Target: cytochrome c oxidase subunit, from Theria.

Target sequence: LLESAMSNYSTPPFDPRFPNQNQTRNCYQNFLDFHRCTKIMKRRGKDSSPCDYYRKVYHSLCPLSWVQRWTDQIREGTFPGKI

Starting minibinder: SLDARFRRDLLAFLQSPDMQALAKRNGPAAQALVNEFIRALERKGSVSLNEAFRIFLSLFARYMDETDSERGKNGLYDIFGVVMNAMEAIAAAQ

Backbone model:
Amino acid sequence: LLESAMSNYSTPPFDPRFPNQNQTRNCYQNFLDFHRCTKIMKRRGKDSSPCDYYRKVYHSLCPLSWVQRWTDQIREGTFPGKI
Amino acid sequence: SLDARFRRDLLAFLQSPDMQALAKRNGPAAQALVNEFIRALERKGSVSLNEAFRIFLSLFARYMDETDSERGKNGLYDIFGVVMNAMEAIAAAQ
């Protein structure tokens, strides 16, 4: 009964003024992991569909505006993260 | 200009007592990151949101690379989210 009541609670909504450090870390690390994964698969001539796991995670955790700006920086060659 | 107002308001936020206290309690790496971002912005007459974003992310990446402890990395991530969101909010208010 208590466990059932606890399972009905969703995680709190992301508050951009007070981000949870685990949510922010998971956002950024999965963004990096997605792009690292696709880079490796392209270099090896392999299908990059396994990398979509990382994409799904960061799309659920990251603010859209962060993703858009980071992706633009990767396209421009100005992204400072290690990928 | 909008970029000059954005710079002014972003600097005011970063230098505010609440932000400085947050940086300080998140450890020396977090404090150094915020203070170095302030100095980078002070060297400019204006800055766009995209430019500020790039500057901050570049500094963050460097501090993450130079910080070995998990406690230090956790402090950097706490600052990362707050500053990223503040830049978006300040730009939207222009």

All structures and outcomes here were predicted, and none was measured.

## Mutant 1: L57I, Y77E and E88W

In the starting binder, Leu57 rested on the target's Tyr28, Phe79 and Pro80, and Tyr77 on its Thr24, Arg25 and Tyr28. Binder Glu88 hydrogen-bonded to target Ser65 and formed a salt bridge with Arg69. According to the model, the three substitutions together likely diminished binding severely, so the start remained the incumbent. No reliable pose emerged. Aromatic packing and a charge pair were removed at once, and the blame could not be divided.

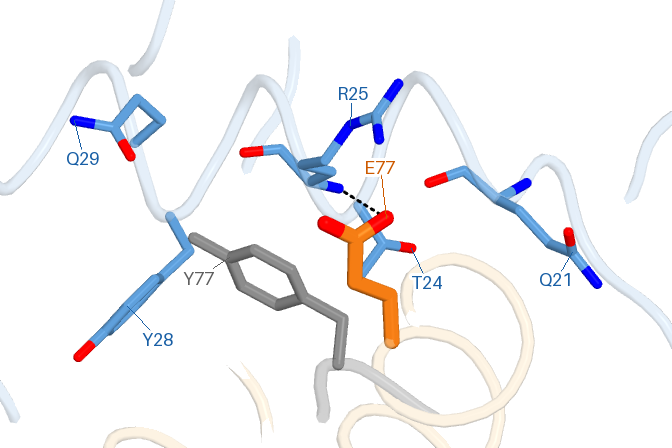
Y77E near target Thr24, Arg25 and Tyr28, with the old side chain gray, the new one orange and target residues blue. Each close-up shows one of several predicted models, with close polar atoms joined by dashes; the discussion ignores those that don't recur across predictions.

## Mutant 2: S58V, F80E and N85S

Binder Ser58 touched target Pro80, Phe80 lay against target Thr24, Trp66 and Trp70, and Asn85 only grazed that Trp66. With these substitutions in place, the binder was predicted to fall far short of the incumbent and could not be placed with confidence. Burying a carboxylate against two tryptophans was a plausible cost, though F80E was never tested alone.

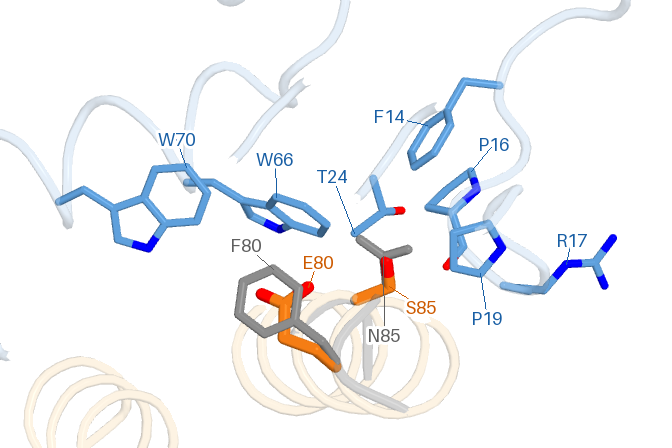
F80E and N85S overlaid on the incumbent's pose, near target Thr24, Trp66 and Trp70.

## Mutant 3: Y77V

Valine replaced binder Tyr77, whose ring spanned target Thr24, Arg25 and Tyr28. The change seemed to hurt predicted binding badly. The model found no convincing complex, perhaps because a short, branched side chain could not cover the stretch of target helix that the ring had.

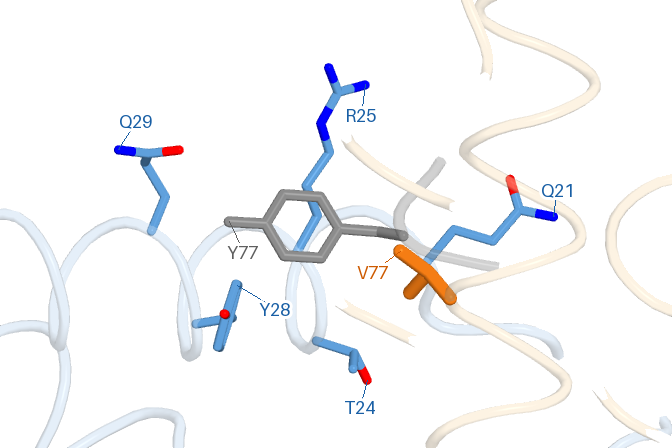
Y77V beside target Thr24, Arg25 and Tyr28.

## Mutant 4: F80W

Binder Phe80, seated against target Thr24, Trp66 and Trp70, became tryptophan. This was expected to leave the binder much less able to bind than the incumbent. No dependable pose resulted. Since aromatic character was preserved, the likelier problem was fitting a larger ring beside the target's two tryptophans.

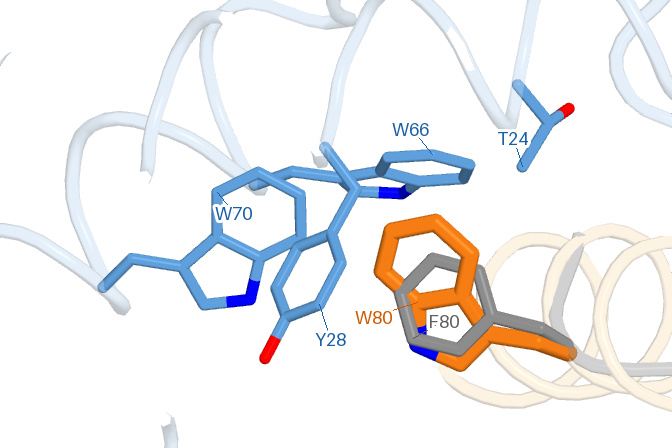
F80W overlaid on the incumbent's pose, among target Thr24, Tyr28, Trp66 and Trp70.

## Mutant 5: E88N

Asparagine replaced binder Glu88, the partner of target Ser65 and Arg69. Modeling suggested that this loosened binding relative to the incumbent, and the pose became uncertain. A neutral amide can hydrogen-bond but cannot form a salt bridge, so losing the charge opposite Arg69 probably mattered.

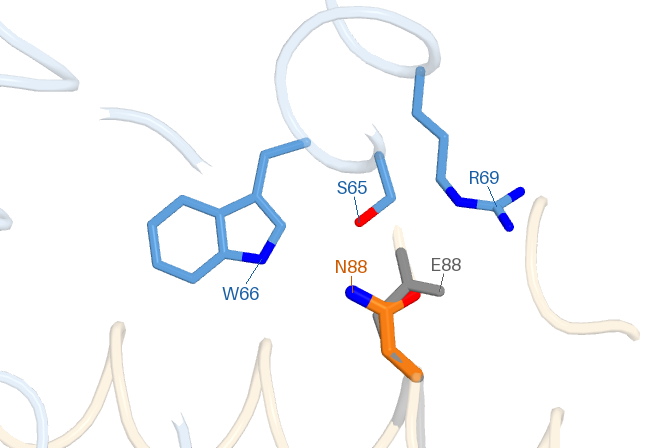
E88N overlaid on the incumbent's pose, near target Ser65, Trp66 and Arg69.

## Mutant 6: D65N

Binder Asp65, which formed a salt bridge with target Lys82, became asparagine. The prediction marked this as probably a neutral change, and it was not kept. Asn65 made no lasting contact with the target. The bridge therefore looked dispensable, as charge pairs often are when water competes for them.

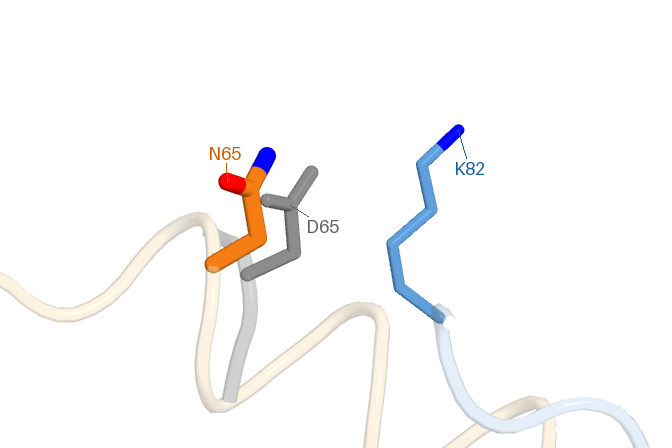
D65N beside target Lys82.

## Mutant 7: E88F

Phenylalanine took the place of binder Glu88, removing the carboxylate that engaged target Ser65 and Arg69. By the model's account, this likely weakened binding compared with the incumbent. No trustworthy pose was obtained. Hydrophobic bulk had failed to replace the acid, just as an amide had, supporting a preference for negative charge here.

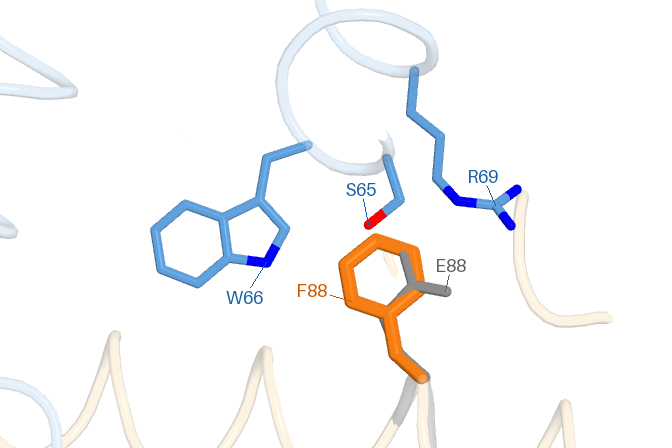
E88F overlaid on the incumbent's pose, near target Ser65, Trp66 and Arg69.

## Mutant 8: F53Y

This substitution added a hydroxyl to binder Phe53, which leaned on target Trp66, Arg69 and Trp70. With F53Y in place, the binder was predicted to outbind the start by a wide margin, and it became the incumbent.

Tyr53 stayed on target Arg69 and Trp70 but left Trp66. Binder Asn50 gained a backbone hydrogen bond with target Gln73, Phe80 reached target Tyr28, and Glu88 traded its hydrogen bond to target Ser65 for packing. Moving the ring off Trp66 may have let the neighboring contacts settle better.

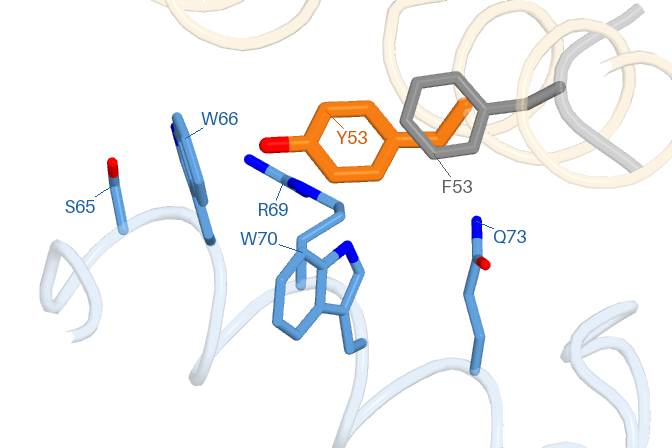
F53Y among target Trp66, Arg69, Trp70 and Gln73.

## Mutant 9: Y77F

Binder Tyr77, still lying across target Thr24, Arg25 and Tyr28, lost its hydroxyl. In the prediction, the change seemed to do great harm relative to the new incumbent.

Phe77 touched the same residues, and binder Arg54 picked up target Thr78. However, binder Asn50 lost its bond with target Gln73, and Leu57 slipped off target Tyr28. The ring's own contacts did not explain the drop, though in this background the hydroxyl may have helped position the binder.

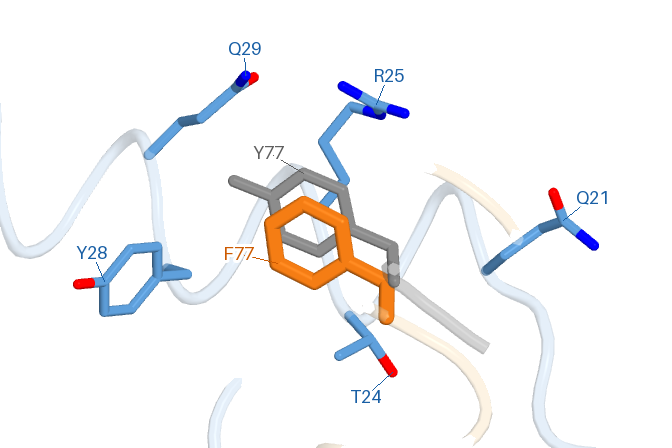
Y77F beside target Thr24, Arg25, Tyr28 and Gln29.

## Mutant 10: G81N

Asparagine replaced binder Gly81, which only brushed target Thr24 and Trp66. The mutant was expected to bind about as well as the incumbent and was set aside. Asn81 pressed against Thr24 and hydrogen-bonded to it, while binder Arg54 met target Thr78. The new bond may merely have repaid the cost of stripping water from the amide.

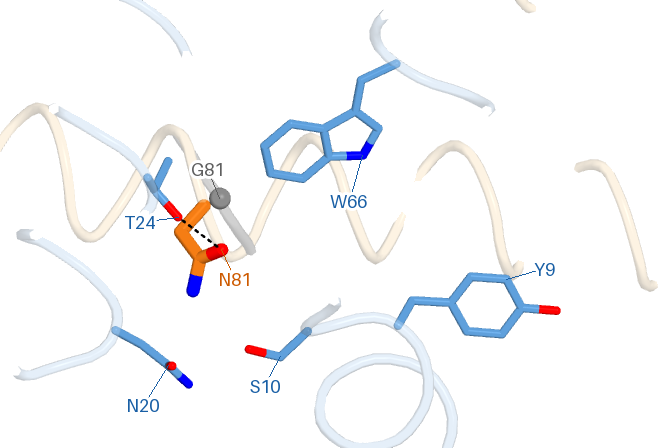
G81N near target Thr24 and Trp66.

## Mutant 11: Y53T

Binder Tyr53, resting on target Arg69 and Trp70, was cut down to threonine. The modeled complex suggested tighter binding, and this mutant became the incumbent.

Thr53 touched only Arg69. Binder Arg54 gained target Gln73 and Thr78, and Glu88 shifted its packing from target Ser65 to Trp66. A ring was evidently unnecessary at position 53, and a smaller side chain may have eased crowding.

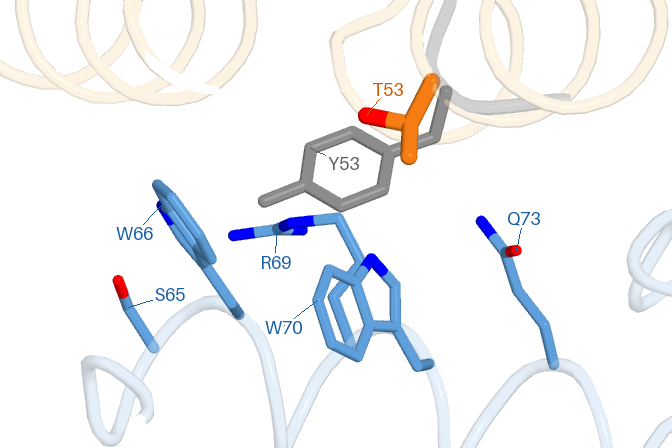
Y53T among target Trp66, Arg69, Trp70 and Gln73.

## Mutant 12: L22R, A61E and E88D

Binder Leu22 and Ala61 had no persistent target contacts, while Glu88 lay against target Trp66 and paired with Arg69. The computed verdict on the three substitutions was probably a better binder, and all were carried into the new incumbent.

Binder Arg22 still made no stable contact. Glu61 hydrogen-bonded to target Tyr28 and touched Gly81, and Asp88 kept the salt bridge while hydrogen-bonding to target Ser65 and Trp66. Binder Thr53 took over from Asn50 in hydrogen-bonding to target Arg69, and Arg54 left target Gln73 and Thr78. Either new acid could have contributed, but no substitution was isolated.

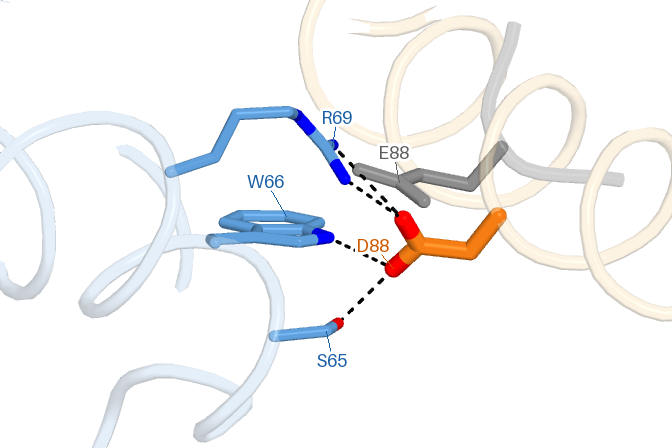
E88D beside target Ser65, Trp66 and Arg69.

## Mutant 13: T53I

Isoleucine replaced binder Thr53, which both touched and hydrogen-bonded to target Arg69. The model indicated that this likely had little effect on binding, so threonine stayed. Ile53 kept the packing without the hydrogen bond, suggesting that compact shape mattered more than the hydroxyl. Binder Asp88 also lost its salt bridge to Arg69, so that bridge alone probably did not account for the value of an acid there.

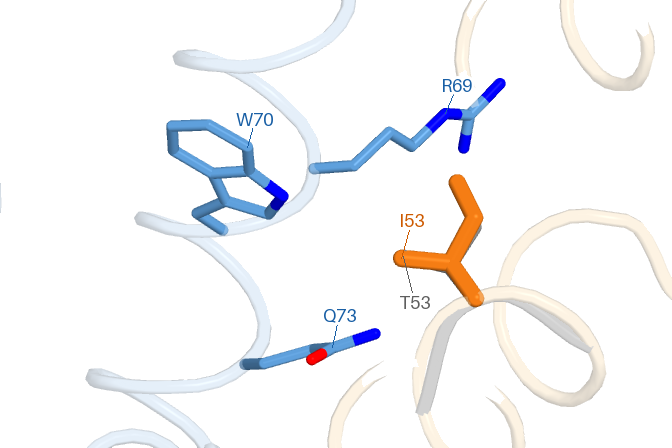
T53I near target Arg69, Trp70 and Gln73, with the incumbent overlaid on the new pose.

## Mutant 14: N74D, Y77F and F80M

Binder Asn74 hydrogen-bonded to target Arg25. Tyr77 by now covered target Gln21, Thr24, Arg25 and Tyr28 and hydrogen-bonded to Gln29, while Phe80 met target Thr24, Tyr28, Trp66 and Trp70. With all three substituted, the binder appeared to match the incumbent in predicted binding and was not adopted.

Binder Asp74 formed a salt bridge with target Arg25, Phe77 lost target Gln21 and Gln29, and Met80 lost target Trp66. Binder Leu57 exchanged target Tyr28 for Trp70, and Glu61 settled against that tyrosine. Since Y77F alone had been very costly, the new charge pair, the flexible methionine or the intervening substitutions may have compensated.

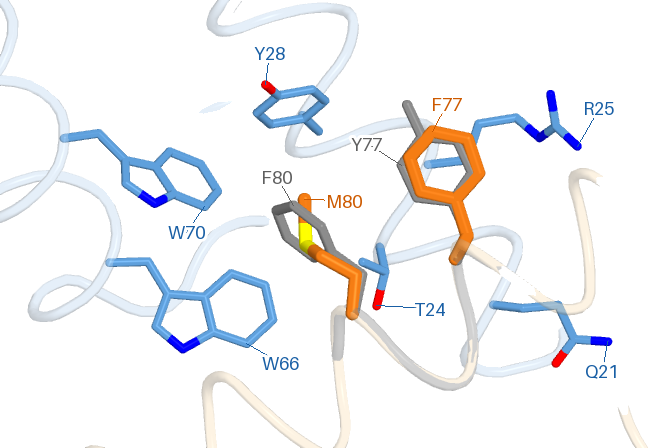
Y77F and F80M among target Thr24, Arg25, Tyr28, Trp66 and Trp70, with the incumbent overlaid on the new pose.

## Mutant 15: N26L

Leucine replaced Asn26, which sat in the binder's second helix without a regular target partner. The change seemed to do essentially nothing to predicted binding and was dropped. Leu26 found no partner either, presumably because the binding face lay on the fourth and fifth helices.

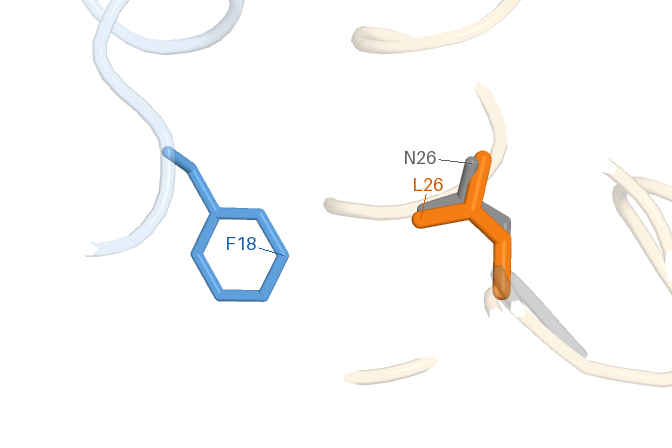
N26L and target Phe18, with the incumbent overlaid on the new pose.

## Mutant 16: R54Q

Binder Arg54, then touching target Pro80, became glutamine. This was predicted to leave the binder about as able to bind as before, so the incumbent stood. Gln54 kept Pro80 and added target Thr78. Neither partner is charged, which may explain why the positive charge was expendable.

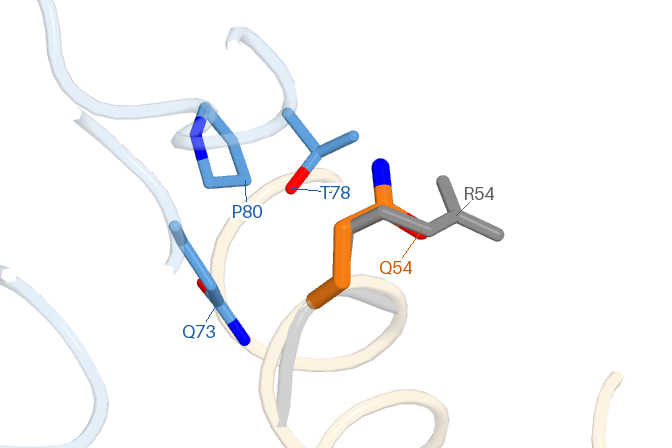
R54Q near target Gln73, Thr78 and Pro80, with the incumbent overlaid on the new pose.

## The resulting design and the target's preferences

Mutant 12 was the best design overall and was predicted to bind far better than the start, from which it differed by L22R, F53T, A61E and E88D.

Final sequence: SLDARFRRDLLAFLQSPDMQARAKRNGPAAQALVNEFIRALERKGSVSLNEATRIFLSLFERYMDETDSERGKNGLYDIFGVVMNAMDAIAAAQ

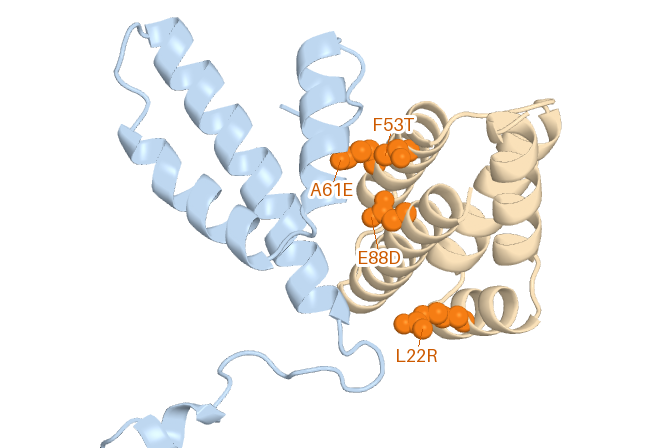
The final complex, with the target pale blue, the binder pale orange and side chains that differ from the start as orange spheres.

The predictions favored a hydrophobic center on the binder's fourth and fifth helices. Binder Leu57, Phe60, Tyr77 and Phe80 gathered around target Tyr28, while Phe80 and Met84 covered target Trp66 and Trp70. Tyrosine was the safest choice at binder position 77 and phenylalanine at 80, with Phe77 and Met80 tolerated only in combination with Asp74 in a later background. Position 53, facing target Arg69, did best with a compact threonine or isoleucine.

Around that center, the predictions favored an acid at binder position 88, facing target Ser65, Trp66 and Arg69. The best design combined aspartate there with Glu61 reaching target Tyr28, although their separate contributions remained unknown. Single substitutions at binder positions 26, 54, 65 and 81 made little difference. The model argued against shrinking Tyr77 or removing only its hydroxyl, enlarging Phe80, and neutralizing position 88. Acids at 77 or 80 also looked unwise, though they were tried only alongside other substitutions.